A glutamate on a loop near the end of the chain stands out in this site on phosphohistidine phosphatase from Pleomorphomonas, with three arginines of the starting minibinder gathered around it. Beside it lies a helical patch of leucine and valine. All structures here are modelled, and every effect on binding is a computed judgement of the interface, not a measurement.

Target: MPRLFILRHAKSPPAISGQKDFDRPLSERGRAAAPVIGRYMADEGYLPDLVLCSPSARTRETFDGVKPFLPERVAVDYVRELYEASLGAMLKVIVTHAEAAERLLVVGHNPSVHRLATTLPEDGDPAELARLGAKFPTASLAVIEFSRTWSEIEPGDGRLIAFVTPADLGGPAGD

Starting binder: MRRSSRSSRRREERLERFLERLERWFRLAEEALERARRSGGRLSPRERRIVEAFRWFDAEDRERYLRLRREEEERRQ

Here is the predicted structure of the unmutated complex.
Amino acid sequence: MPRLFILRHAKSPPAISGQKDFDRPLSERGRAAAPVIGRYMADEGYLPDLVLCSPSARTRETFDGVKPFLPERVAVDYVRELYEASLGAMLKVIVTHAEAAERLLVVGHNPSVHRLATTLPEDGDPAELARLGAKFPTASLAVIEFSRTWSEIEPGDGRLIAFVTPADLGGPAGD
Amino acid sequence: MRRSSRSSRRREERLERFLERLERWFRLAEEALERARRSGGRLSPRERRIVEAFRWFDAEDRERYLRLRREEEERRQ
Repeated sequence: MPRLFILRHAKSPPAISGQKDFDRPLSERGRAAAPVIGRYMADEGYLPDLVLCSPSARTRETFDGVKPFLPERVAVDYVRELYEASLGAMLKVIVTHAEAAERLLVVGHNPSVHRLATTLPEDGDPAELARLGAKFPTASLAVIEFSRTWSEIEPGDGRLIAFVTPADLGGPAGD
Repeated sequence: MRRSSRSSRRREERLERFLERLERWFRLAEEALERARRSGGRLSPRERRIVEAFRWFDAEDRERYLRLRREEEERRQ
């Protein structure tokens, strides 16, 4: 059964004068939060066989903090279309890039990753679904399971398996 | 090269199936909104999700749906 892991990049400071948004790095708190999520993924066995990551500095740095806890040989694609993607663009990337993957990690940006995480699952713990619907802070992880293939996914097709924030795990709070 | 061509064709097929499903749920969203508007009824939880997803797609996706719907209507005449 396909599993989608949705990760919002960790905390990033505001752009400084002359700095492009694409190049904004993680804050110190953000760099501390990423390995907390990575350890959680390893501990729960939420191990992707394919990673699709936005190529911006903050998403790459978030994945760099998570990667040490994942299988050494996990395939990673940096997909420009995930940078500032709409919900539709994210779904198109998933459909066209997931291929034979069974466990897919997407590392991206709000508001689109939050919209993706709230749109796909209908089933799950009602309290967790409500909590997810309210906010998807930086470095938050959602785990969603489907009974359909990636190209067949529709709104409400998934089951929310887990939703965690760094704060839930004793790590630095995000935004 | 030959593997690339076969992989590209499969990718195109997956995208086409996705676009057909996207069109279908846009149609469902439109029908749900029209039904609610006419009768004053509430959207079901599933209908609400579909309508919210439709709202969050970009203009290019919505324009493609509207064009295809228009072509379908013209064929029925």

The binder has 77 residues, and every residue named with a higher number, such as that glutamate, Glu154, belongs to the target. Each step alters the baseline, the best design so far.

The first step is p.Phe18Leu + p.Asp58Pro. Binder Phe18, in helix 1, rests on target Leu91, Lys92 and Val95, while Asp58, in a loop, hydrogen-bonds to Ser86. The result is a large predicted loss, with no reliable pose. Reduced hydrophobic cover or a stiffened loop could be responsible.

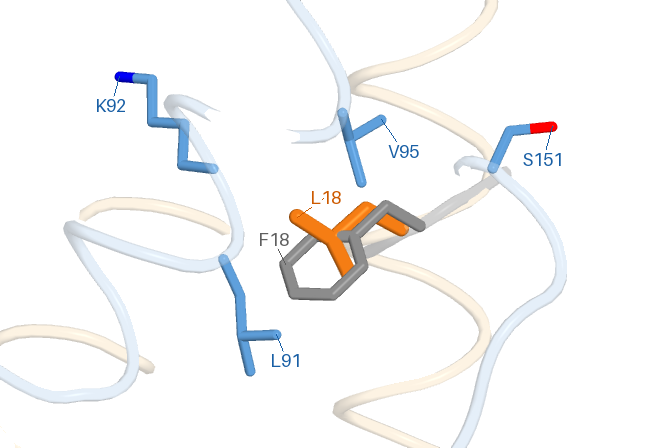
The p.Phe18Leu change near Leu91, Lys92 and Val95, with the old side chain gray, the new one orange and target residues blue. Each close-up shows one of several predicted models, with close polar atoms joined by dashes; the description keeps to bonds found in a majority of the models.

Next, p.Arg11Asn + p.Phe18Gln replaces the same ring and a helix 1 arginine that engages target Thr96 and Glu99. Again the predicted loss is large, and the binder's placement is uncertain. Glutamine probably suits the nonpolar patch poorly, though a salt bridge is removed too.

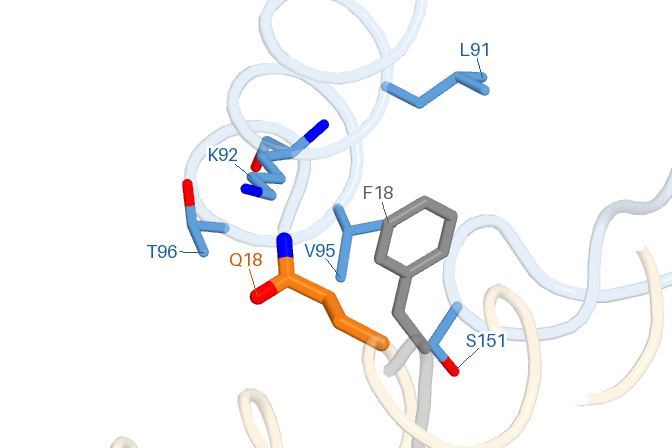
The p.Phe18Gln variant laid onto the earlier pose, beside Leu91, Lys92 and Val95.

In p.Leu15Lys + p.Arg46Leu, the helix 1 leucine starts against target Lys92 and Thr96, and the helix 2 arginine pairs with Glu154. A predicted loss follows, without a dependable pose. Lysine may repel Lys92, and leucine cannot form the salt bridge.

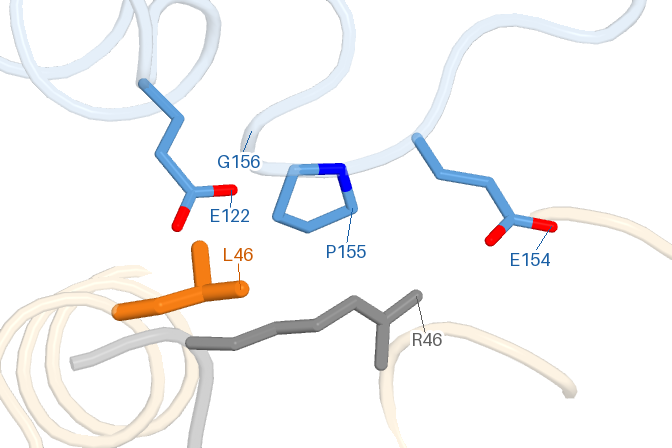
The p.Arg46Leu change near Glu122 and Glu154.

The step p.Leu19Ile + p.Arg21Ile stays within helix 1. Leu19 grazes target Lys92; Arg21 engages Glu152 and Glu154 but lies near the like charge of Arg148. The pair brings a predicted gain and enters the baseline. Ile19 makes no lasting contact, while Ile21 settles against Val95 and Ser151. Nonpolar packing and relief from repulsion plausibly outweigh the lost salt bridge.

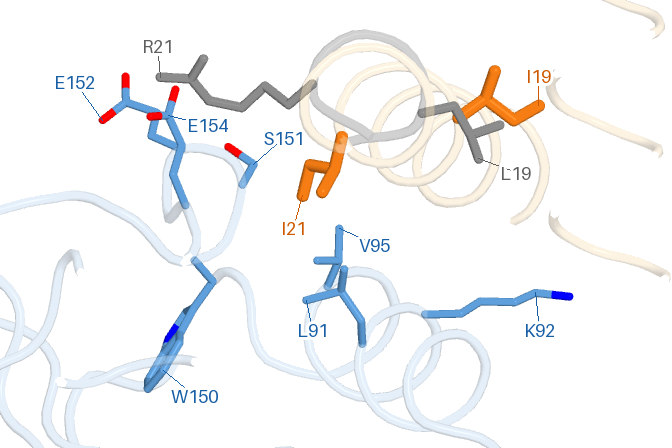
The p.Arg21Ile and p.Leu19Ile changes, with Lys92, Val95, Ser151 and Glu154.

With p.Glu52Arg + p.Arg64Phe, in helices 2 and 3, neither original residue holds a steady contact in the baseline. This is a predicted gain, and both changes are kept. Arg52 brushes target Thr118, Phe64 has no regular partner, and binder Arg49 gains hydrogen bonds to the Thr118 and Pro121 backbone. The benefit may be indirect.

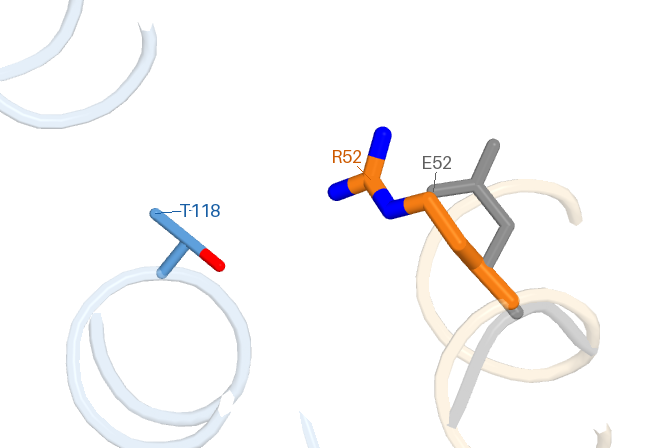
The p.Glu52Arg change beside Thr118.

The next step is p.Arg24Gln + p.Ala53Asp. Arg24, in helix 1, binds the target's Glu152 backbone and Glu154 carboxylate; Ala53, in helix 2, lightly meets Leu87 and Thr119. The model returns a large predicted loss and no trustworthy pose. Pressing aspartate against a leucine may be costly, as may removing the positive charge.

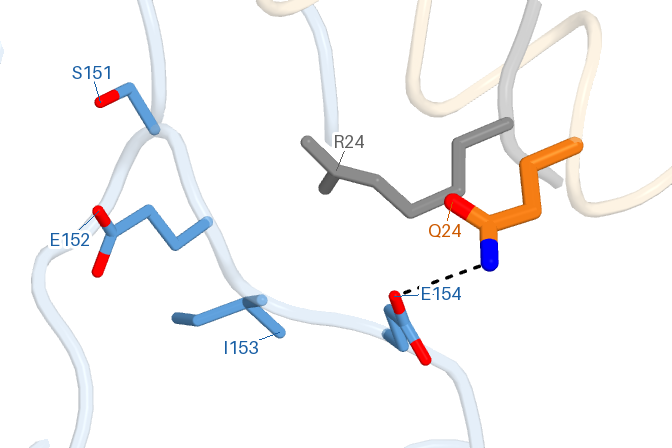
The p.Arg24Gln change near Glu152 and Glu154.

In p.Arg49Ala + p.Asp61Arg, the helix 2 arginine begins with backbone hydrogen bonds to Thr118 and Pro121 and a salt bridge to Glu122. Asp61, in helix 3, meets target Ser86 and Gly88. A large predicted loss results. Ala49 retains only a Pro155 contact, and Arg61 reaches Glu81 but approaches Lys92. Lost hydrogen bonds and repulsion probably both contribute.

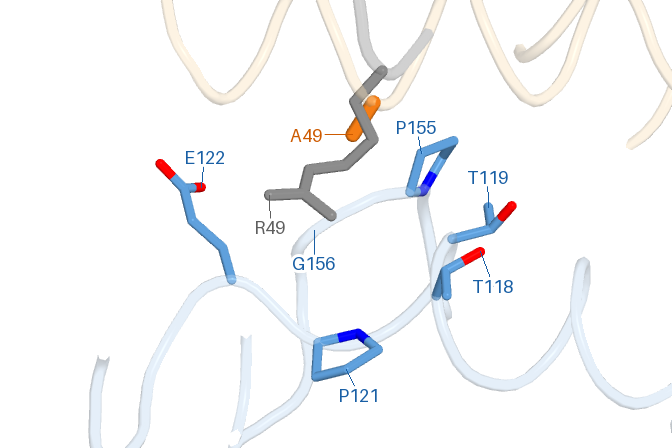
The p.Arg49Ala change among Thr118, Pro121, Glu122 and Pro155.

The step p.Ile21Glu + p.Arg49Ile alters that same network and the isoleucine on target Val95 and Ser151. It gives a large predicted loss, leaving the pose unresolved. Glutamate would put charge against valine, and an isoleucine side chain cannot donate hydrogen bonds.

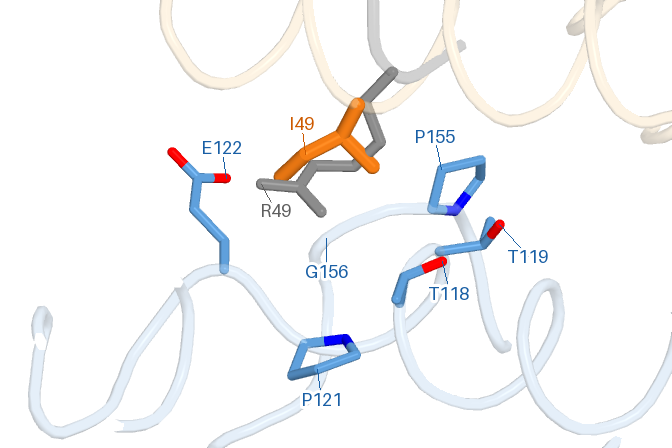
The p.Arg49Ile change near Thr118, Pro121 and Glu122.

For p.Ala53Val + p.Phe57Ile, the alanine skims target Leu87 and Thr119, and the loop phenylalanine covers Leu87, Gly88 and Leu91. The predicted loss is large. Ile57 no longer reaches Leu91, while Val53 meets Pro155 and binder Ile50 loses it. The branched side chains seem to fit this surface less well.

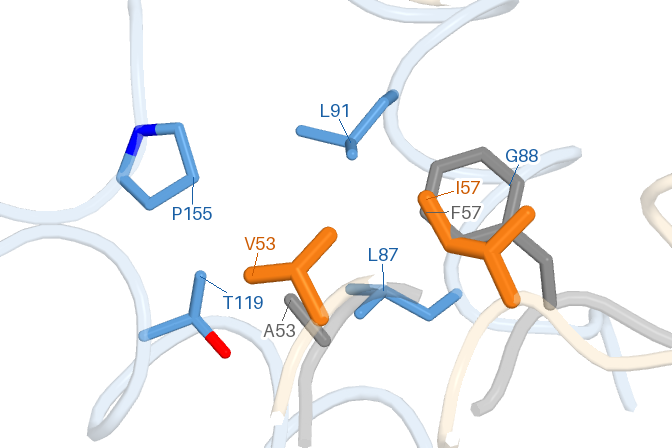
The p.Phe57Ile and p.Ala53Val changes, with Leu87, Leu91 and Pro155.

Then p.Arg46Met + p.Asp58Asn neutralizes a partner of target Glu154 and the aspartate lying against Ser86. The outcome is a predicted loss. Met46 lies on Glu122 and Gly156, and Asn58 scarcely reaches Ser86. The new packing apparently does not repay the weakened polar contacts.

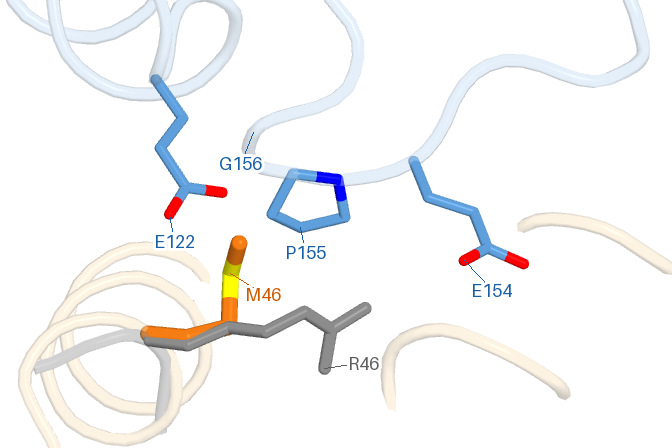
The p.Arg46Met change near Glu122, Glu154 and Gly156.

In p.Arg49Leu + p.Arg52Tyr, one arginine spans the target from Thr118 to Glu122 and the other just grazes Thr118. Together the changes produce a predicted loss. Tyr52 hydrogen-bonds to Thr118 and packs against Thr119, but Leu49 merely leans on Glu122. The missing backbone hydrogen bonds offer a likely explanation.

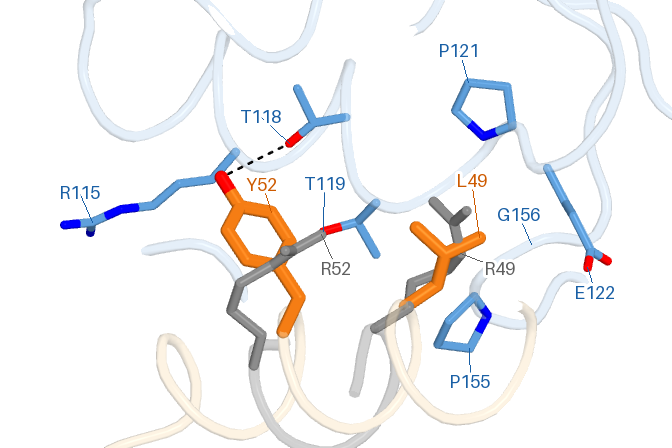
The p.Arg49Leu and p.Arg52Tyr changes, with Thr118, Thr119 and Glu122.

Both helix 1 residues in p.Arg24Asn + p.Leu28Lys touch target Glu154, the first by a salt bridge and the second by packing. A large predicted loss ensues. Asn24 hydrogen-bonds to Glu154 and Lys28 pairs with it, while binder Arg49 loses its bond to Thr118. Keeping a salt bridge seems insufficient; the leucine's packing may matter.

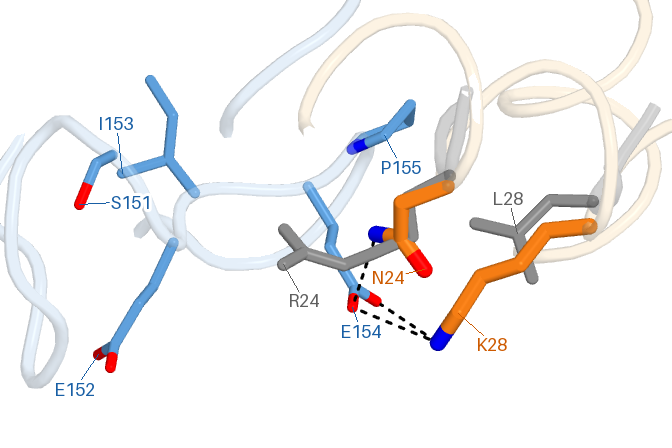
The p.Arg24Asn and p.Leu28Lys changes around Glu154.

The step p.Arg17Glu + p.Arg24Glu reverses two helix 1 charges, one resting on target Ser151 and one paired with Glu154. It registers as a predicted loss. Glu17 keeps Ser151, but Glu24 faces Glu154, which suggests repulsion. Binder Arg14 also loses its bonds to Thr96 and Glu99.

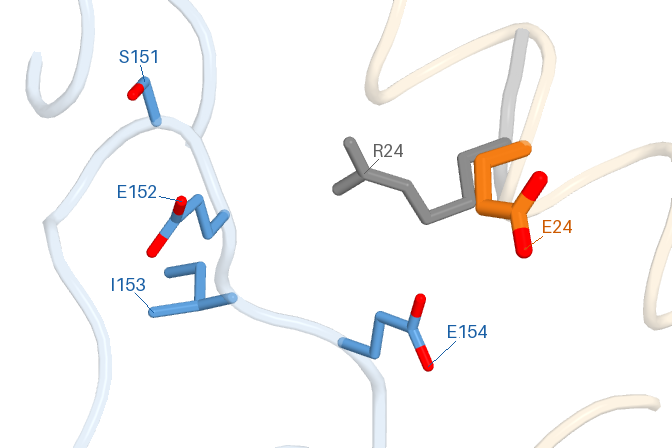
The p.Arg24Glu change beside Glu152 and Glu154.

With p.Ile21Arg + p.Leu28Ile, the residues replaced sit on target Val95 and Ser151, and on Glu154, respectively. The predicted loss is large, and no credible pose emerges. Returning charge to position 21 may spoil its packing, although the branched Ile28 could also contribute.

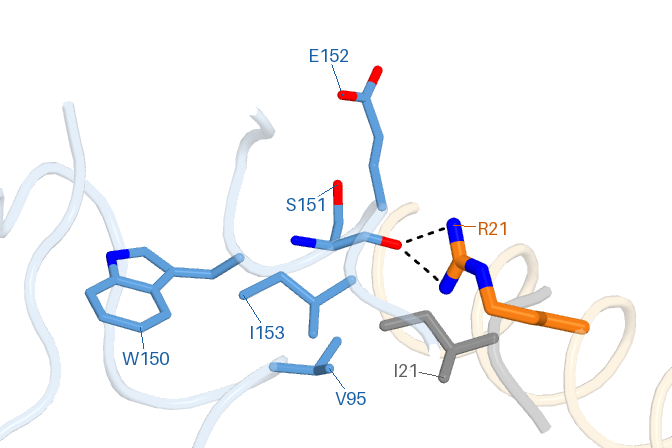
The p.Ile21Arg change near Val95 and Ser151.

In p.Leu15Ala + p.Leu22Tyr, both in helix 1, Leu15 now only brushes target Lys92 and Thr96, and Leu22 has no steady partner. A large predicted gain makes this the new baseline. Neither new residue holds a contact, but binder Arg17 moves from Ser151 to Val95 and a salt bridge with Glu99. The helix may seat differently, though contacts alone do not explain so large an effect.

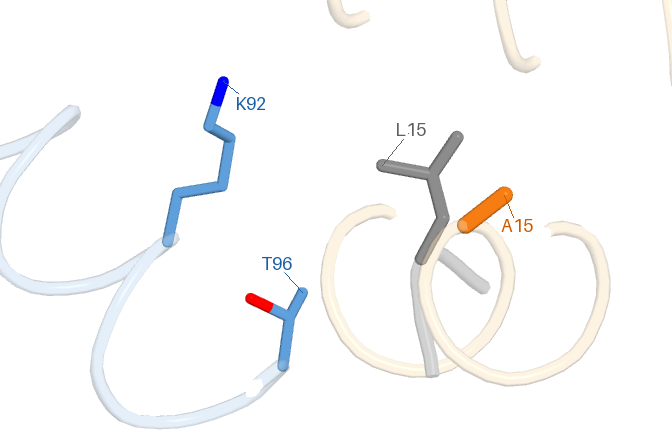
The p.Leu15Ala change near Lys92 and Thr96.

Next, p.Ile21Arg + p.Trp56Gln replaces the isoleucine on target Val95 and the helix 2 tryptophan on Leu87 and Arg115. It incurs a large predicted loss. The pose shifts: Arg21 bonds to the backbone from Ser151 to Ile153, Gln56 makes a backbone bond to Arg115, and binder Arg17 leaves Val95 and Glu99. Hydrogen bonds appear to be poor substitutes for the hydrophobic packing.

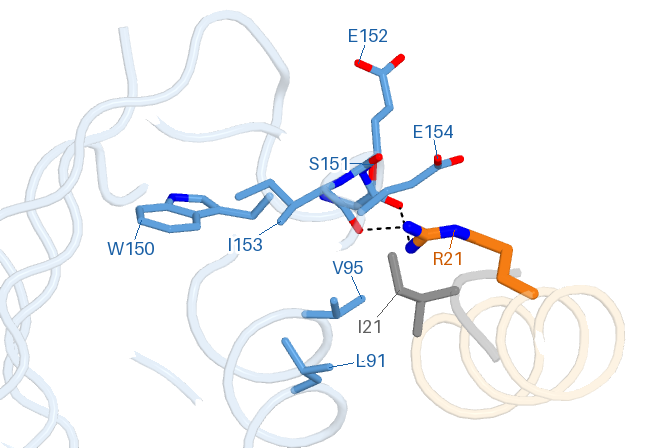
The p.Ile21Arg change among Val95, Ser151, Glu152 and Ile153.

The step p.Arg24Asn + p.Arg49Asn shortens two arginines that bind target backbone and pair with Glu154 and Glu122, respectively. Predicted binding is essentially unchanged, and the baseline stays. Asn24 hydrogen-bonds to Glu154 and Asn49 to the Thr119 backbone. On this baseline, hydrogen bonding seems enough without either salt bridge, so earlier losses at these positions may owe much to the accompanying changes or to the side chain chosen.

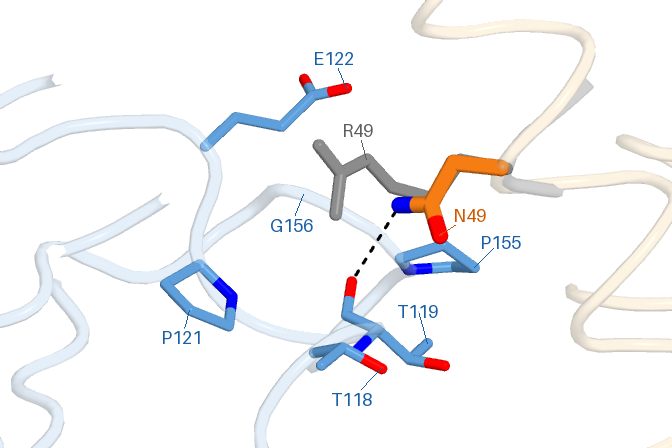
The p.Arg49Asn change near Thr119, Pro121 and Glu122.

The best design carries p.Leu15Ala + p.Leu19Ile + p.Arg21Ile + p.Leu22Tyr + p.Glu52Arg + p.Arg64Phe. It shows a large predicted gain over the start and a confidently modelled interface, in which Phe64 now rests on target Lys92.

Final binder: MRRSSRSSRRREERAERFIEIYERWFRLAEEALERARRSGGRLSPRERRIVRAFRWFDAEDREFYLRLRREEEERRQ

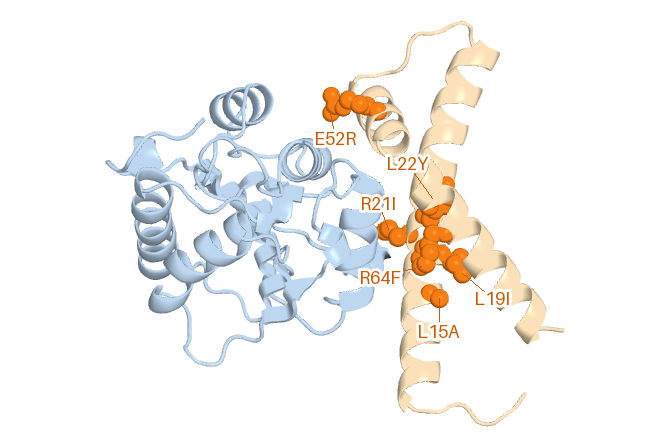
The final complex, with the target pale blue, the binder pale orange and side chains that differ from the start as orange spheres.

Because changes come in pairs, preferences at single positions remain inferences. The predictions favor a hydrophobic centre, with binder Phe18, Trp25, Trp56 and Phe57 covering target Leu87, Leu91 and the stem of Lys92, and Ile21 on Val95. Leu28 and Ile50 extend the packing to Glu154 and Pro155, while small alanines suit positions 15 and 53.

Around that centre, the predictions favor hydrogen-bond donors at binder positions 24 and 49, either arginine or, on the best design, asparagine. Arg14 and Arg17 serve target Thr96 and Glu99, Asp58 and Asp61 meet Ser86, and position 46 fares best as arginine. The features to avoid are charge at positions 21 and 53, a nonpolar residue at 49, an acid facing Glu154, added positive charge near Lys92, and removal of the central aromatic rings.